# A nanobody against a PNKP phosphatase domain protein

## The starting interface

The starting design was a nanobody (VHH) modelled on a polynucleotide kinase PNKP phosphatase domain-containing protein. All structures and binding outcomes here were computed, not measured. Numbering runs sequentially along each chain, without an antibody scheme.

Target: MNVNELPEAELFDMDGTLCDVRGIRHYVTPPMRDFHAFHMASAFCPPHPEVVERVHEARAKGRKAIIVTARMARYRTVTRKWLEGCEIPFDGIWMRANDDLRKDYVVKKEILTRIRLQYRVVKAHDDNPAVIRLWQEEGIETEIVPGWDDQFTGLPLPGSPEDLARKGL

Starting nanobody: QVQLVESGGGLVQSGDSLRLSCTASGRTSSIFIMGWYRQAPGKRRELVADIFVDDTTKYADSVKGRFTISRDNTKDTVYLQMNSLKPEDTAVYYCNARIVASPEQYWGKGTQVTVSS

The nanobody lay across two helical stretches of the target. In CDR1, F32 packed against target M40, A43, F44 and V78, while R27 formed a salt bridge with target E87. In CDR2, F52 met target M40 and V53 met target T77 and K81. In CDR3, V100 rested on target K81, W82 and G85, and A101 and S102 made backbone-to-backbone hydrogen bonds with target A43 and F44.

## The loops around target F44

The first mutant, F32Y with A101L, ranked far worse. It could not be placed reliably on the target. A hydroxyl added in F32's largely nonpolar site, or extra bulk at A101's close backbone contact, may have been hard to accommodate.

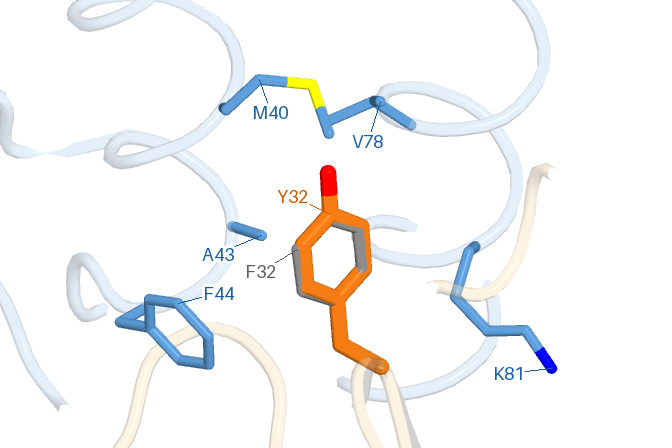
F32Y overlaid on the earlier pose near target M40, A43, F44 and V78, with the old side chain gray, the new one orange and target residues blue. These views use one predicted model apiece and draw its polar contacts as dashes; the text follows the consensus of the predictions, so the two can differ.

S29L, F32I and A101M together reduced predicted binding. Positions 29 and 101 kept their backbone bonds, and M101 reached target P47 and C86. However, I32 traded target M40 and V78 for K81, R27 lost its salt bridge and V100 left target K81. New contacts from binder R98 and Q105 to target L164 apparently did not compensate.

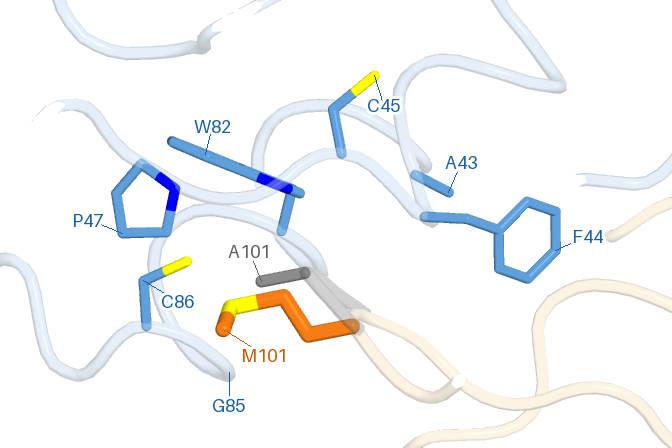
A101M beside target A43, F44, P47 and C86.

With I31A, V100T and A101P, predicted binding was sharply reduced. No dependable pose emerged. I31 had only grazed target K81, but threonine made V100's packing surface more polar, and proline lacks the backbone NH that A101 may have offered target A43.

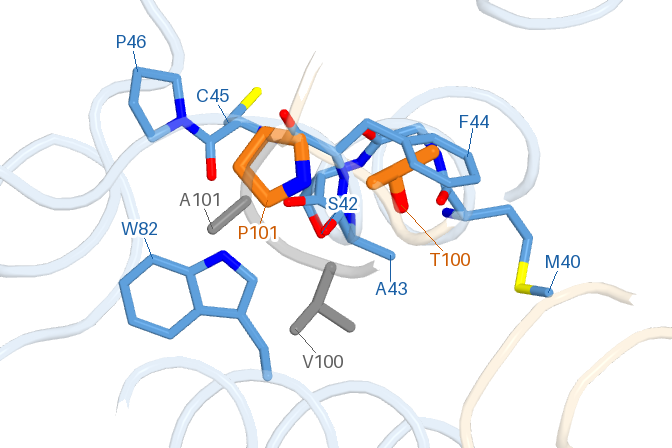
A101P and V100T overlaid on the earlier pose near target A43, F44 and W82.

Combining I33S in CDR1 with T56S in CDR2 improved predicted binding, and this mutant became the working design. Position 33 went from packing on target F44 to brushing it, S56 came into faint contact with target M40, and R27's salt bridge disappeared. These contacts did not explain the gain.

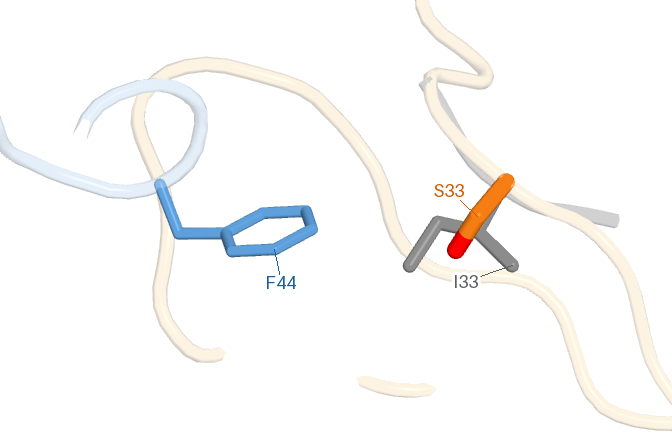
I33S next to target F44.

## CDR3 and the target's C-terminal segment

The CDR3 pair P103R and Q105S ranked better and was carried forward. P103 had only skimmed target F44. R103 packed on target L155 and P158, hydrogen-bonded to the backbone of target P156, and bonded through its own backbone to target K167. Position 105 had no stable contact before or after. In the framework, Y37 gained a hydrogen bond to the target G159 backbone and packing on L164, while R45 met target L169. This broader footprint probably accounted for the gain.

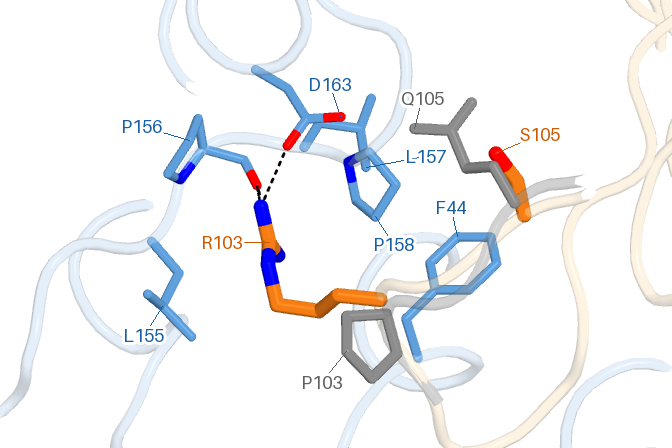
P103R and Q105S near target L155, P156 and P158, with the old binder overlaid on the new pose.

S33D, V100S and R103E greatly reduced predicted binding. The model found no convincing placement. S33 had by then no stable contact, but the mutant shrank V100's nonpolar surface and added two negative charges, one at a position facing target L155 and P158.

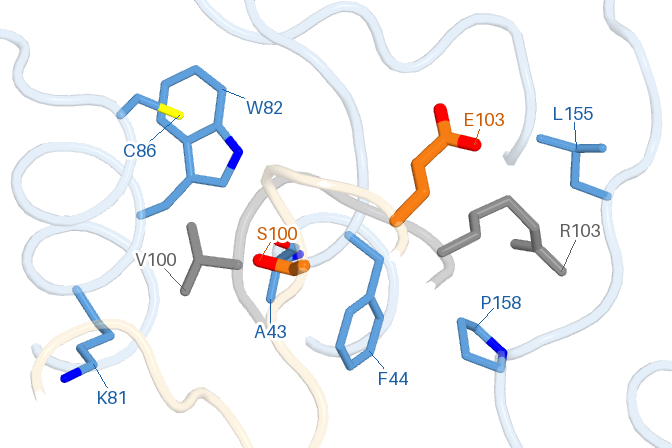
R103E and V100S overlaid on the earlier pose near target K81, W82, L155 and P158.

The mutant carrying I99N and R103K ranked far worse. Position 99 touched target F44 lightly in both forms. K103 kept the positive charge but lost all of arginine's contacts, merely grazing target F44, and binder Y37 and R45 let go of the C-terminal segment. Charge at 103 evidently could not hold that arrangement in this mutant.

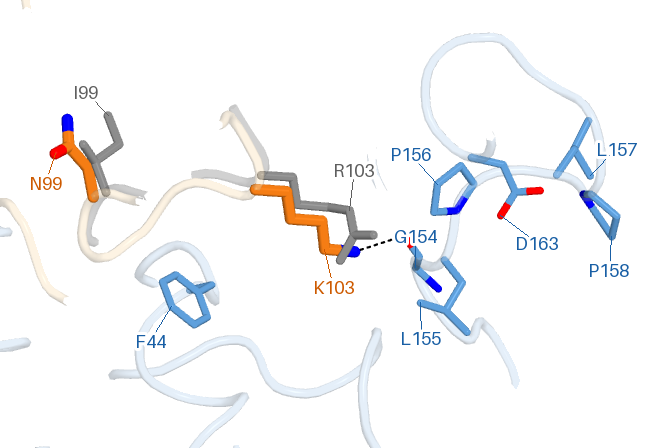
R103K and I99N near target F44, L155, P156 and P158.

## The patch from target M40 to F44

Predicted binding was strongly reduced by F32L, F52L and A101G. L52 still met target M40, and G101 kept its backbone bond. L32 retained target A43 and F44 but lost M40 and V78, and binder V53 lost target T77. Leucine seemed to span the two helices less well than phenylalanine, although glycine may also have loosened CDR3.

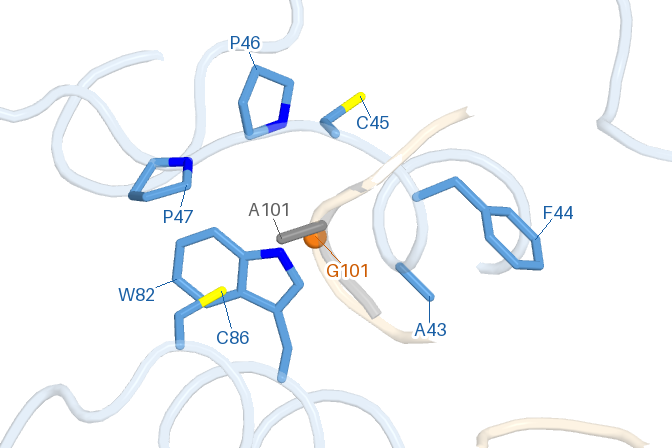
A101G beside target A43, F44 and W82.

F32S, F52L and S102G also ranked far worse. The pose was too uncertain to read new contacts. Serine removed the ring that had covered the target's nonpolar patch, a plausible cause, though the other two replacements could have contributed.

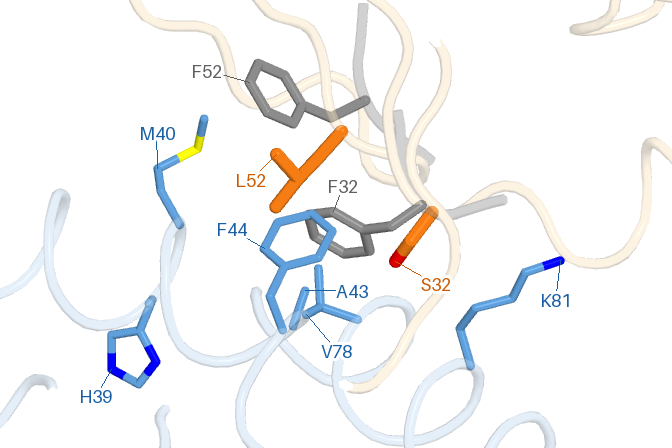
F32S and F52L near target M40, A43, F44 and V78.

## CDR3 beside target P158

I99V with R103P left predicted binding essentially unchanged, so the working design stayed as it was. V99, like isoleucine, just brushed target F44. P103 gave up the packing on target L155 and P158 and the bond to P156, but kept the backbone bond to K167, and the framework contacts survived. Arginine's side chain therefore seemed dispensable, raising the possibility that Q105S had contributed to the earlier gain.

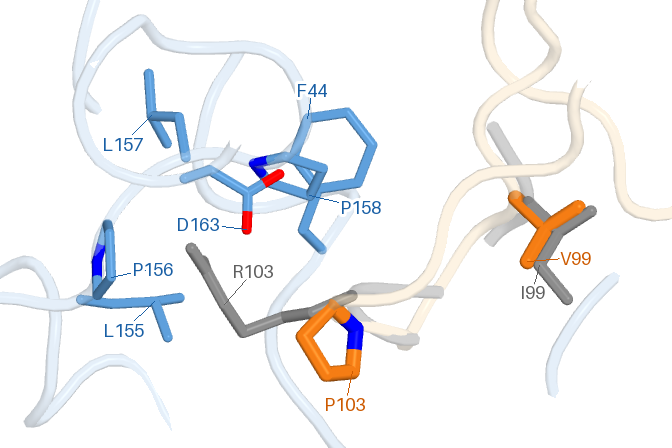
R103P and I99V near target F44, L155 and P158.

## The edge near target T77

I31T plus D54N reduced predicted binding by a wide margin. Neither new residue could be located with confidence. I31 had lightly touched target K81, and D54 had packed on target T77. Those modest contacts left the size of the loss unexplained.

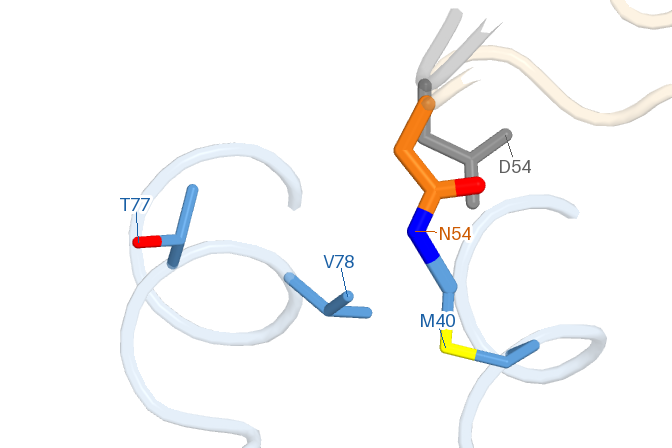
D54N near target M40, T77 and V78.

A mutant with D54R, S56Q and S102E ranked far worse and had no trustworthy pose. It reversed the charge beside target T77, lengthened a side chain grazing target M40, and put a carboxylate where the binder backbone bonded to target F44. Repulsion from nearby target R74 or K81 was one possibility for R54.

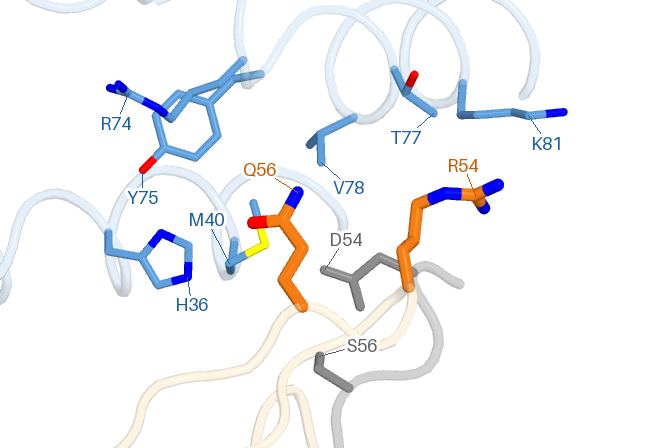
D54R and S56Q near target M40, R74, T77 and K81.

## Contacts along CDR1 and CDR3

Predicted binding was heavily reduced with R98I and R103S. No reliable complex formed in the model. R98 had packed on both target F44 and P158, linking the helical patch to the C-terminal segment. Since a mutant without R103 had already held its rank, losing R98's reach was the likelier cause.

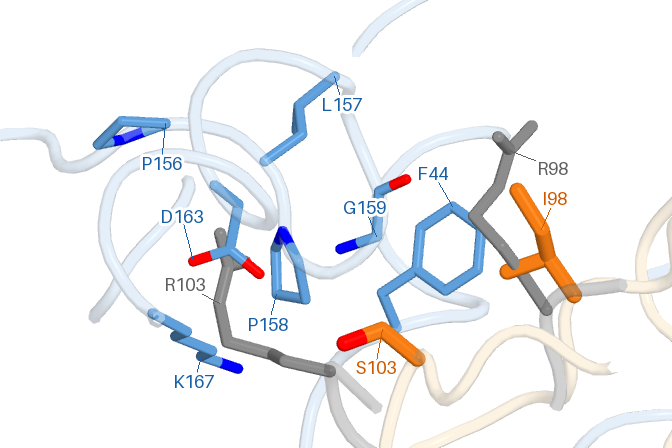
R103S and R98I near target F44, P158 and K167.

S29A, V100T and S102W ranked far worse, again without a settled pose. Alanine could in principle keep S29's backbone bond to target K81. A hydroxyl in V100's packing site, or a bulky ring at S102's close approach to target F44, seemed more disruptive.

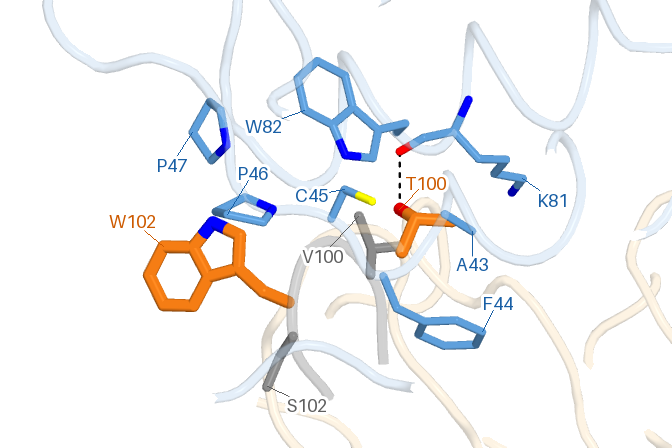
V100T and S102W overlaid on the earlier pose near target F44, K81 and W82.

S29R, F52V and R103V improved predicted binding, and all three entered the working design. R29 kept the backbone bond to target K81, and V52 still packed on target M40, although binder F32 lost M40. V103 retained target L155 and the backbone bond to K167 while giving up P156 and P158. Smaller nonpolar side chains apparently sufficed at 52 and 103, but no new contact explained the gain.

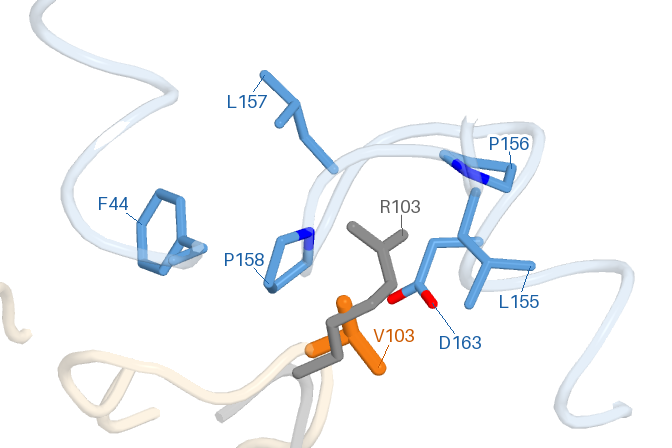
R103V near target L155, P156 and P158.

With T28N, R98G and S102G, the design ranked far worse. Position 28 still only grazed target K81, and G102 kept its backbone bond. G98 lost arginine's packing on target F44 and P158 and its hydrogen bond to the P158 backbone. Binder Y37 gained target L169 but lost G159, and V103 lost target L155. R98 may have braced these contacts, though two glycines could also have made CDR3 too flexible.

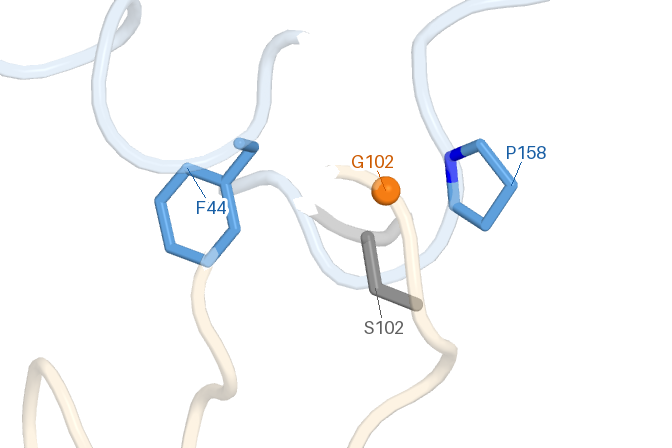
S102G near target F44 and P158.

## The complete interface

The best design carried S29R, I33S, F52V, T56S, P103V and Q105S. It ranked far better than the start, with a confidently modelled interface in which R27 again paired with target E87.

Final nanobody: QVQLVESGGGLVQSGDSLRLSCTASGRTRSIFSMGWYRQAPGKRRELVADIVVDDSTKYADSVKGRFTISRDNTKDTVYLQMNSLKPEDTAVYYCNARIVASVESYWGKGTQVTVSS

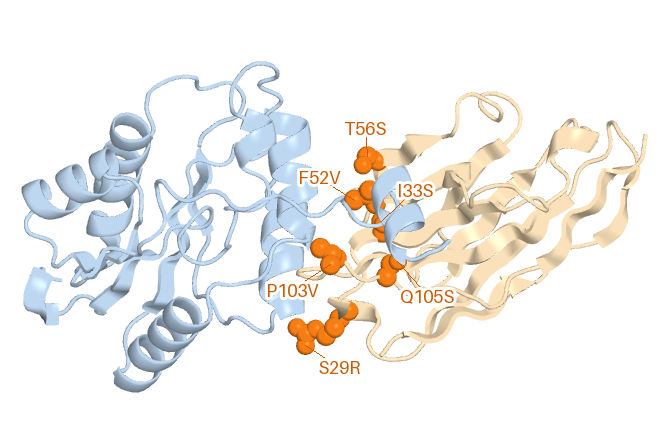
The final complex, with the target pale blue, the binder pale orange and side chains that differ from the start as orange spheres.

The predictions favored a binder covering both the helical patch and the C-terminal segment. On the helices, that meant an aromatic F32 against target A43, F44 and V78, compact nonpolar V52, V53 and V100 against target M40, T77, K81 and W82, and small A101 and S102 pairing backbones with target A43 and F44. Toward the C terminus, it meant a long R98 reaching target P158 and framework Y37, R45 and W107 covering target G159, L164 and L169. Valine, arginine and proline all served at 103, each with a backbone bond to target K167.

The predictions disfavored mutants that replaced F32, R98, I31 or D54, made position 100 polar, or put bulk or glycine at 101 or 102. Every replacement was tested alongside others, so these preferences remained inferences from combinations.